Engineer: The target is a sigma-70 family RNA polymerase sigma factor from Myxococcia.

Target sequence: MPVSNTMGWPDQKAAGQPIEEESPIDDEALVESLRSGDPGAPARFFDAYGRYVERLLLRVLGRDPDLEDLLHDVFAEALGNIEQLRDPTRLKGWLTRMTVFIARGMLRRRRRHGWLAFVPDEKLPSMPSPSTPPEARDLLNRVFAVLQRLRPNHRIAFSLRYIEGMTLPEAAEASGVSLATFKRWLKASNRAFMSSAQRIDRALYEELLNTPRWGSLS

Starting minibinder: MEFDEFMKLAKELAEAVESGDEEKIREVAEEIKRKYNPEEINDGLLHFFLHYYRYRGSMSEIWSLL

Analyst: All structures and effects on binding here are computed estimates, untested by experiment.

Engineer: With tyrosine in place of His47, does the binder hold the target more tightly or more loosely?

Analyst: More loosely, by prediction, so the starting design stays. His47, in binder helix 3, hydrogen-bonds to the backbone of target Tyr162. Losing that bond may matter, but the variant has no reliable pose to confirm it.

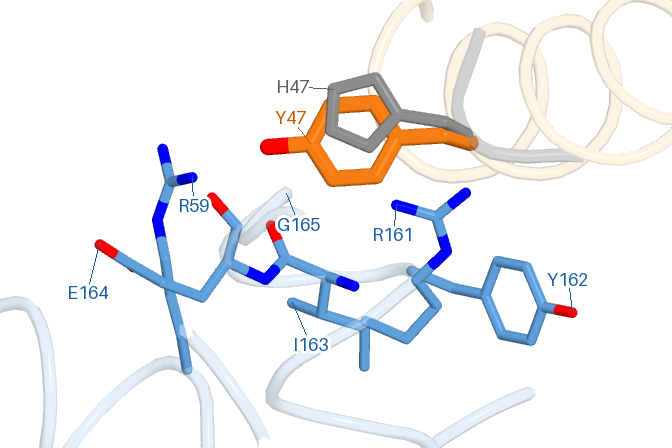
Tyrosine (orange) in place of His47 (gray), overlaid on the earlier pose, with target residues including Tyr162 and Gly165 in blue. Here and below, any dashes link polar atoms that lie close in one sampled model; the text follows the consensus of the predictions, so the two can differ.

Engineer: Verdict on leucine in place of Asn42, valine in place of Leu50, aspartate in place of Ser60 and asparagine in place of Leu66?

Analyst: Predicted to be detrimental. In the starting binder, Asn42 and the Leu66 backbone hydrogen-bond to target Arg213, Leu50 rests against target Tyr162, and Ser60 has no lasting contact. The variant cannot be placed confidently, so the cause stays open.

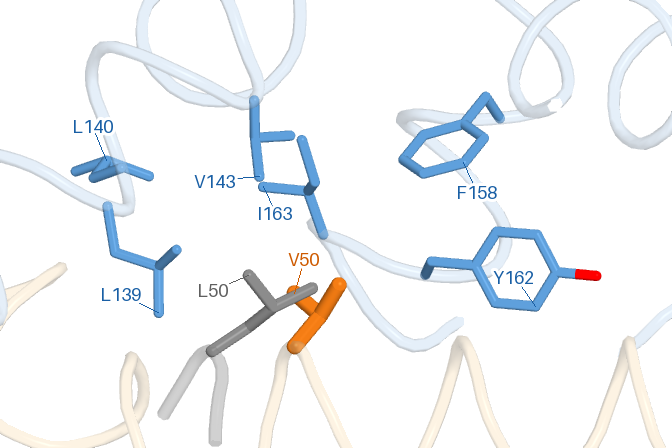
Valine in place of Leu50, near target Val143, Phe158 and Tyr162.

Engineer: Is it worth synthesizing a variant with proline in place of Glu2, glutamine in place of Asn42, isoleucine in place of Leu46 and tyrosine in place of His47?

Analyst: Likely yes: predicted binding is far stronger, making it the best design so far. The binder shifts, with its Tyr47 lying against target Tyr162 and Gly165, and its Ile46 against target Tyr162 and Trp214. Binder Pro2 keeps the contact with target Thr167, while Gln42 only grazes the target.

Binder Leu50 now reaches target Phe158, which Leu46 used to touch, and new hydrogen bonds link binder Met1 to target Arg161 and binder His51 to target Tyr162. Since Tyr47 hurts alone, its effect seems to depend on the accompanying changes.

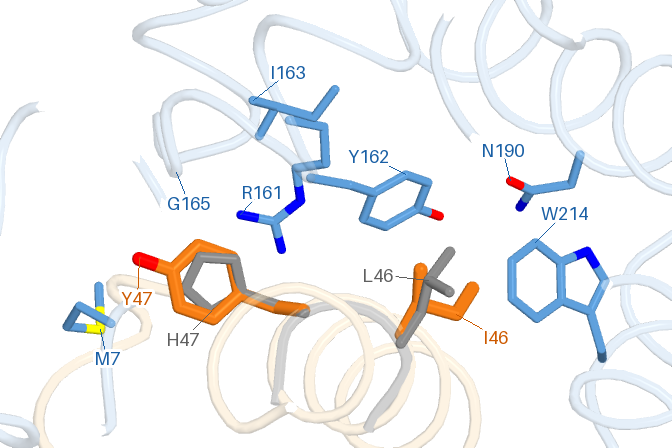
Isoleucine in place of Leu46 and tyrosine in place of His47, near target Tyr162 and Trp214, with the old binder overlaid on the new pose.

Engineer: True or false: adding proline in place of Gly57 changes binding very little.

Analyst: False; predicted binding deteriorates. Neither residue has a steady target contact from this spot in binder helix 4. The pose moves, however: binder Tyr53 trades target Pro133 for Glu207, and binder Trp63 leaves target Pro212. Proline's rigid backbone may be acting indirectly.

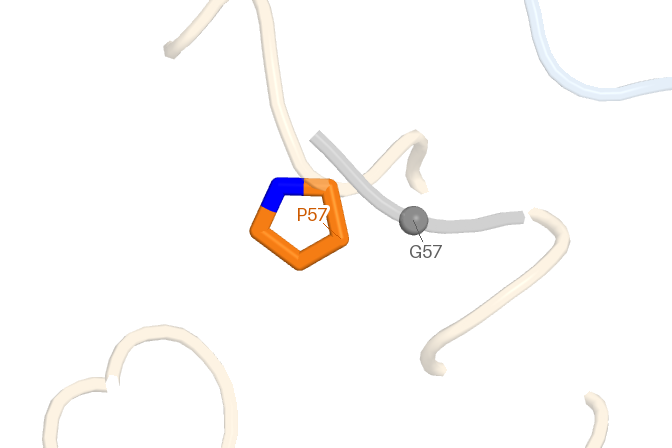
Proline in place of Gly57, with no target residue close enough to draw.

Engineer: Is binding tighter or looser with isoleucine in place of the binder's Met7, arginine in place of Gln42, tyrosine in place of Leu50 and glutamine in place of Tyr53?

Analyst: Far looser, as modeled, with no dependable pose. Binder Met7 and Gln42 have little contact to lose, but Leu50 sits among target Val143, Phe158 and Tyr162, and Tyr53 covers target Pro133 and Ala136. More polar replacements may suit those nonpolar patches poorly.

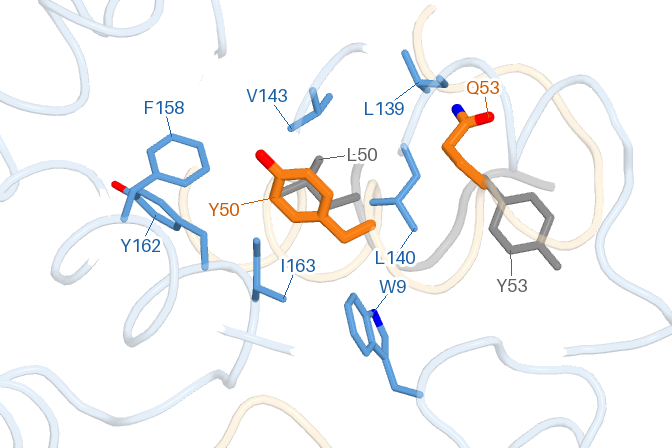
Tyrosine in place of Leu50 and glutamine in place of Tyr53, with target Leu139, Val143 and Phe158.

Engineer: Your verdict on glutamate in place of Asp4, asparagine in place of Gln42, leucine in place of Phe49 and lysine in place of Tyr53?

Analyst: Detrimental, the predictions say. Phe49, in binder helix 3, spans target Leu139, Leu204, Glu207 and Leu208, whereas the smaller leucine meets only target Trp214. That lost packing is a plausible cause, since Lys53 keeps the old contacts, Asn42 leans on target Arg213 and Glu4 merely brushes target Gly16.

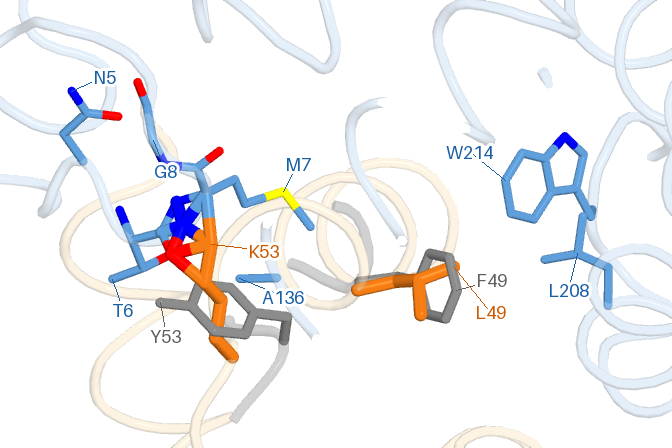
Lysine in place of Tyr53 and leucine in place of Phe49, with target Ala136, Leu208 and Trp214.

Engineer: For tighter binding, should I make the variant with tyrosine in place of the binder's Pro2 and glycine in place of Ser60?

Analyst: No, it is expected to bind far worse. Binder Pro2 touches target Thr167, and Ser60 shares a backbone hydrogen bond with target Asn210. Glycine could keep that bond but may loosen helix 4. Without a trustworthy pose, either change could be responsible.

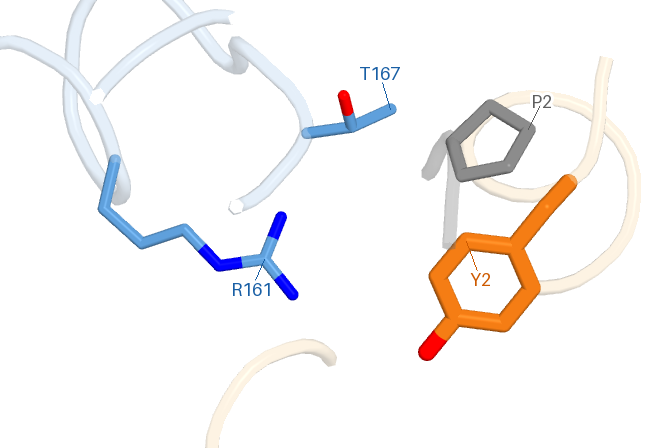
Tyrosine in place of binder Pro2, overlaid on the earlier pose beside target Arg161 and Thr167.

Engineer: True or false: phenylalanine in place of Leu50 makes little difference.

Analyst: False; modeled binding weakens. The ring keeps leucine's contacts with target Val143, Phe158 and Tyr162 and adds Ile163 and Phe193, so lost contacts don't explain it. Perhaps this hydrophobic pocket fits leucine's shape better than a bulky, flat ring.

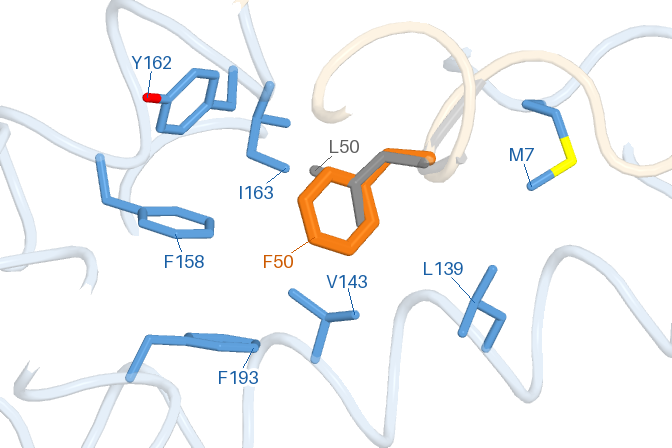
Phenylalanine in place of Leu50, among target Val143, Phe158, Tyr162, Ile163 and Phe193.

Engineer: Do lysine in place of Tyr47 and phenylalanine in place of Tyr52 tighten or loosen binding?

Analyst: They are predicted to loosen it greatly, leaving the pose uncertain. Lysine puts a flexible, charged chain where a ring lies against target Tyr162 and Gly165. Binder Tyr52 has no persistent contact, so I suspect the lysine, though the pair doesn't isolate it.

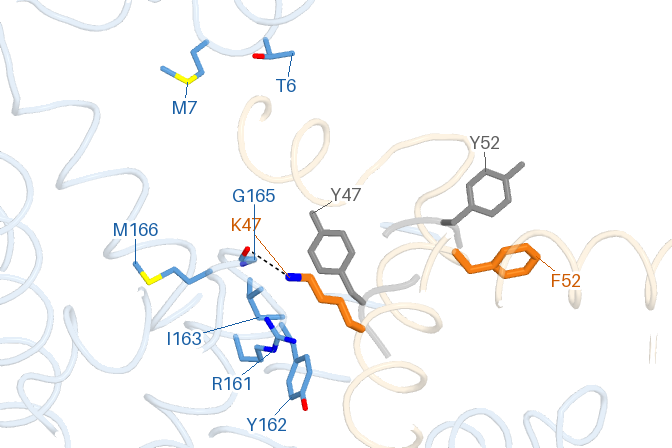
Lysine in place of Tyr47 and phenylalanine in place of Tyr52, with target Met7, Tyr162 and Gly165.

Engineer: Verdict on glutamate in place of Asp4 and aspartate in place of Glu39?

Analyst: Strongly detrimental in the prediction, with no convincing pose. Neither original residue, in binder helices 1 and 3, steadily touches the target, and both changes preserve charge. The contacts offer no explanation.

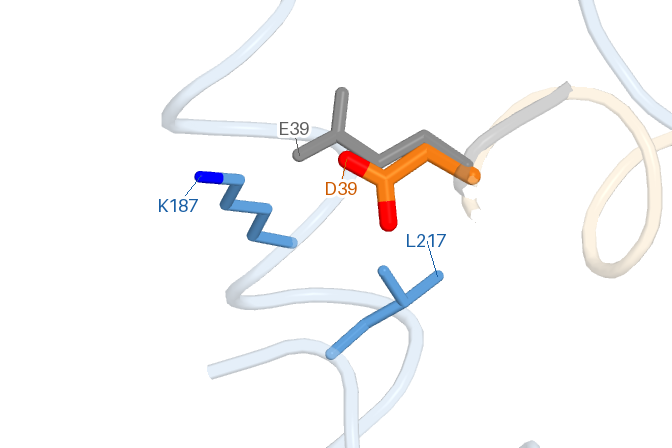
Aspartate in place of Glu39, overlaid on the earlier pose near target Lys187 and Leu217.

Engineer: Is glutamate in place of Asp4 worth making alongside threonine in place of Arg54?

Analyst: No, expect much weaker binding. Arg54, in a binder loop, only skims target Pro133, and the variant's placement is unresolved, so contacts explain little. Glu4 recurs in weaker variants, but always with other changes.

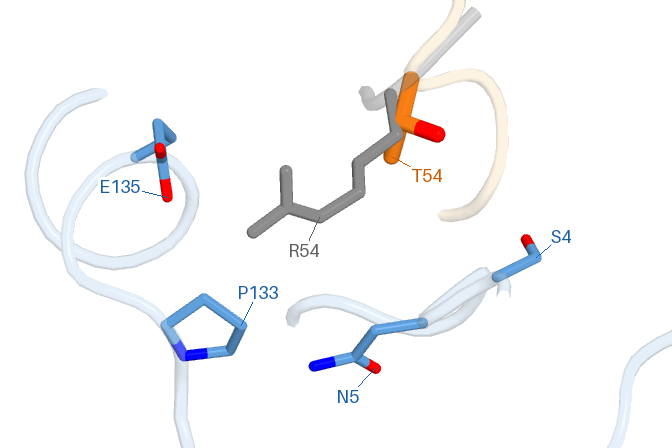
Threonine in place of Arg54, overlaid on the earlier pose near target Pro133 and Glu135.

Engineer: True or false: valine in place of Ile46 with isoleucine in place of Ser64 leaves binding about the same.

Analyst: False; computed binding falls sharply, and no clear pose emerges. Binder Ile46 bridges target Tyr162 and Trp214, and the shorter valine may fill that space less well. Ser64 lacks a regular contact, but its replacement could also disturb helix 4.

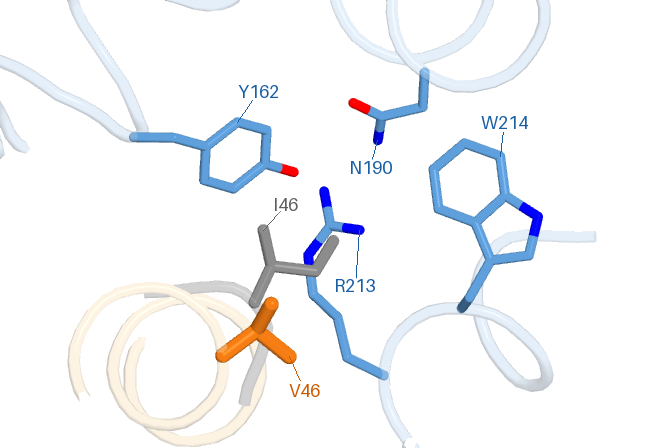
Valine in place of Ile46, near target Tyr162 and Trp214.

Engineer: Tighter or looser with lysine in place of Glu61?

Analyst: Tighter, by prediction, and this becomes the best design so far. Neither residue holds on to the target from binder helix 4. Elsewhere, binder Tyr53 moves from target Pro133 and Ala136 to Leu139 and Glu207, hydrogen-bonding to the latter, and binder Ser60 loses its packing against target Asn210. The charge reversal presumably helps indirectly, perhaps through longer-range electrostatics.

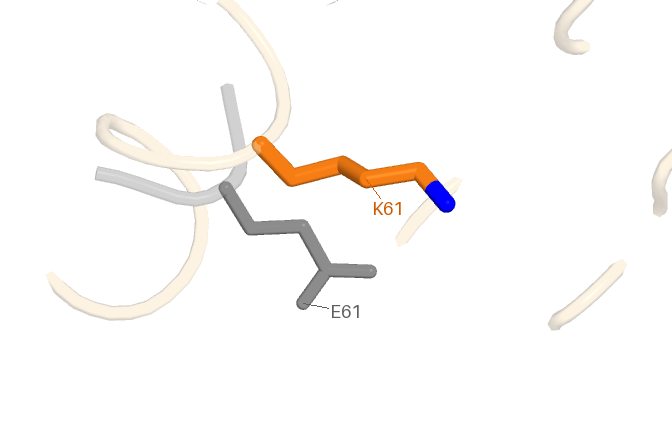
Lysine in place of Glu61, with no target residue near enough to show.

Engineer: Verdict on arginine in place of Phe3 and lysine in place of Arg56?

Analyst: Predicted to be very detrimental, with no credible pose. Binder Phe3 lies against target Arg161 and Gly165, so arginine there could face charge repulsion. Binder Arg56 forms salt bridges with target Glu135 and Glu207, which lysine may struggle to span. Either change could contribute.

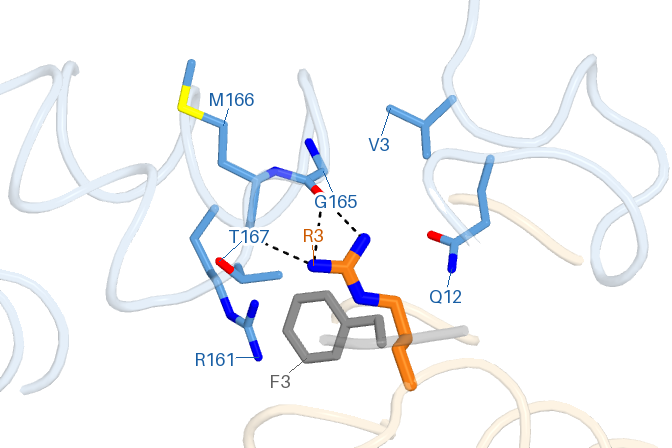
Arginine in place of Phe3, near target Arg161 and Gly165.

Engineer: Is a variant worth synthesizing with leucine in place of Phe49, glutamine in place of His51, threonine in place of Tyr53 and glutamine in place of Arg56?

Analyst: No, its predicted binding is far worse. The pose shifts and the binder's contacts thin out. Leu49 keeps target Leu208 but loses Glu207 and Trp214. Gln51 retains only the hydrogen bond to target Ile163, Thr53 loses the one to target Glu207, and Gln56 swaps its salt bridges for a hydrogen bond to that glutamate. These losses probably add up.

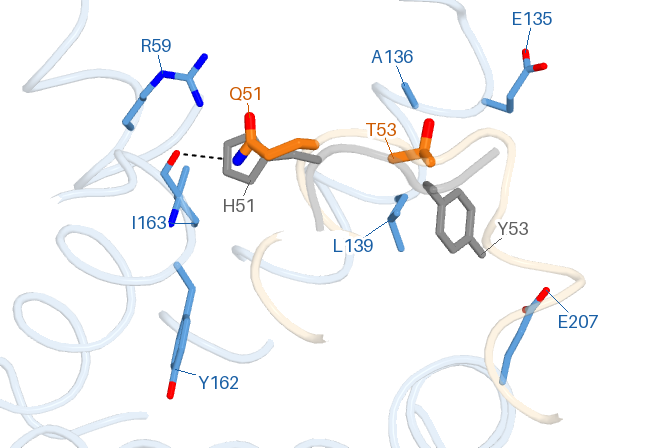
Glutamine in place of His51 and threonine in place of Tyr53, with target Leu139, Ile163 and Glu207.

Engineer: True or false: tyrosine in place of Phe49 with proline in place of Gly57 hardly affects binding.

Analyst: False; predicted binding improves, and both changes are kept. Tyr49 retains target Glu207, Leu208 and Trp214, reaches Leu139 and hydrogen-bonds to Glu207. Binder Tyr53 leaves target Leu139 and Glu207 for Pro133 and Ala136, while binder Arg56 gains target Leu139.

A ring with a hydroxyl plausibly suits this nonpolar patch with its acidic edge. Pro57 still has no steady contact and hurts alone in an earlier design, but its share here is unknown.

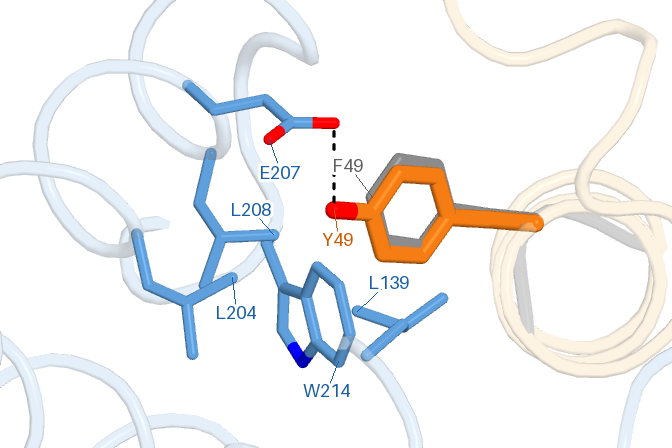
Tyrosine in place of Phe49, among target Leu139, Glu207, Leu208 and Trp214.

Engineer: Which design is best overall?

Analyst: That one, predicted to bind far better than the start, with a confidently modeled interface. It carries Pro2, Gln42, Ile46, Tyr47, Tyr49, Pro57 and Lys61.

Final sequence: MPFDEFMKLAKELAEAVESGDEEKIREVAEEIKRKYNPEEIQDGLIYFYLHYYRYRPSMSKIWSLL

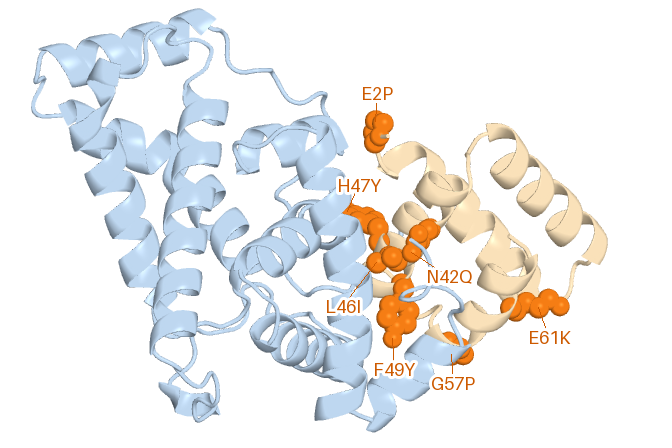
The final complex, with the target pale blue, the binder pale orange and side chains that differ from the start as orange spheres.

Engineer: What does this target want from a binder?

Analyst: The predictions favor hydrophobic packing from binder helix 3 around target Tyr162, with aliphatic Ile46 and Leu50 and, in that company, aromatic Tyr47. They also favor a ring at binder position 49, where tyrosine can pack and hydrogen-bond to target Glu207.

Around that core, binder Asp43 and Arg56 pair with the opposite charges of target Arg161 and Glu207, and binder Gln42 and His51 hydrogen-bond to the target's backbone. The binder's Phe3, Tyr53 and Trp63 add aromatic packing near target Arg161, Pro133 and Pro212, respectively.

The predictions disfavor phenylalanine at binder position 50, and Tyr47 or Pro57 introduced alone. Less certainly, because these changes come in groups, they argue against smaller side chains at binder positions 46 and 49, positive charges at 3 and 47, and giving up Arg56.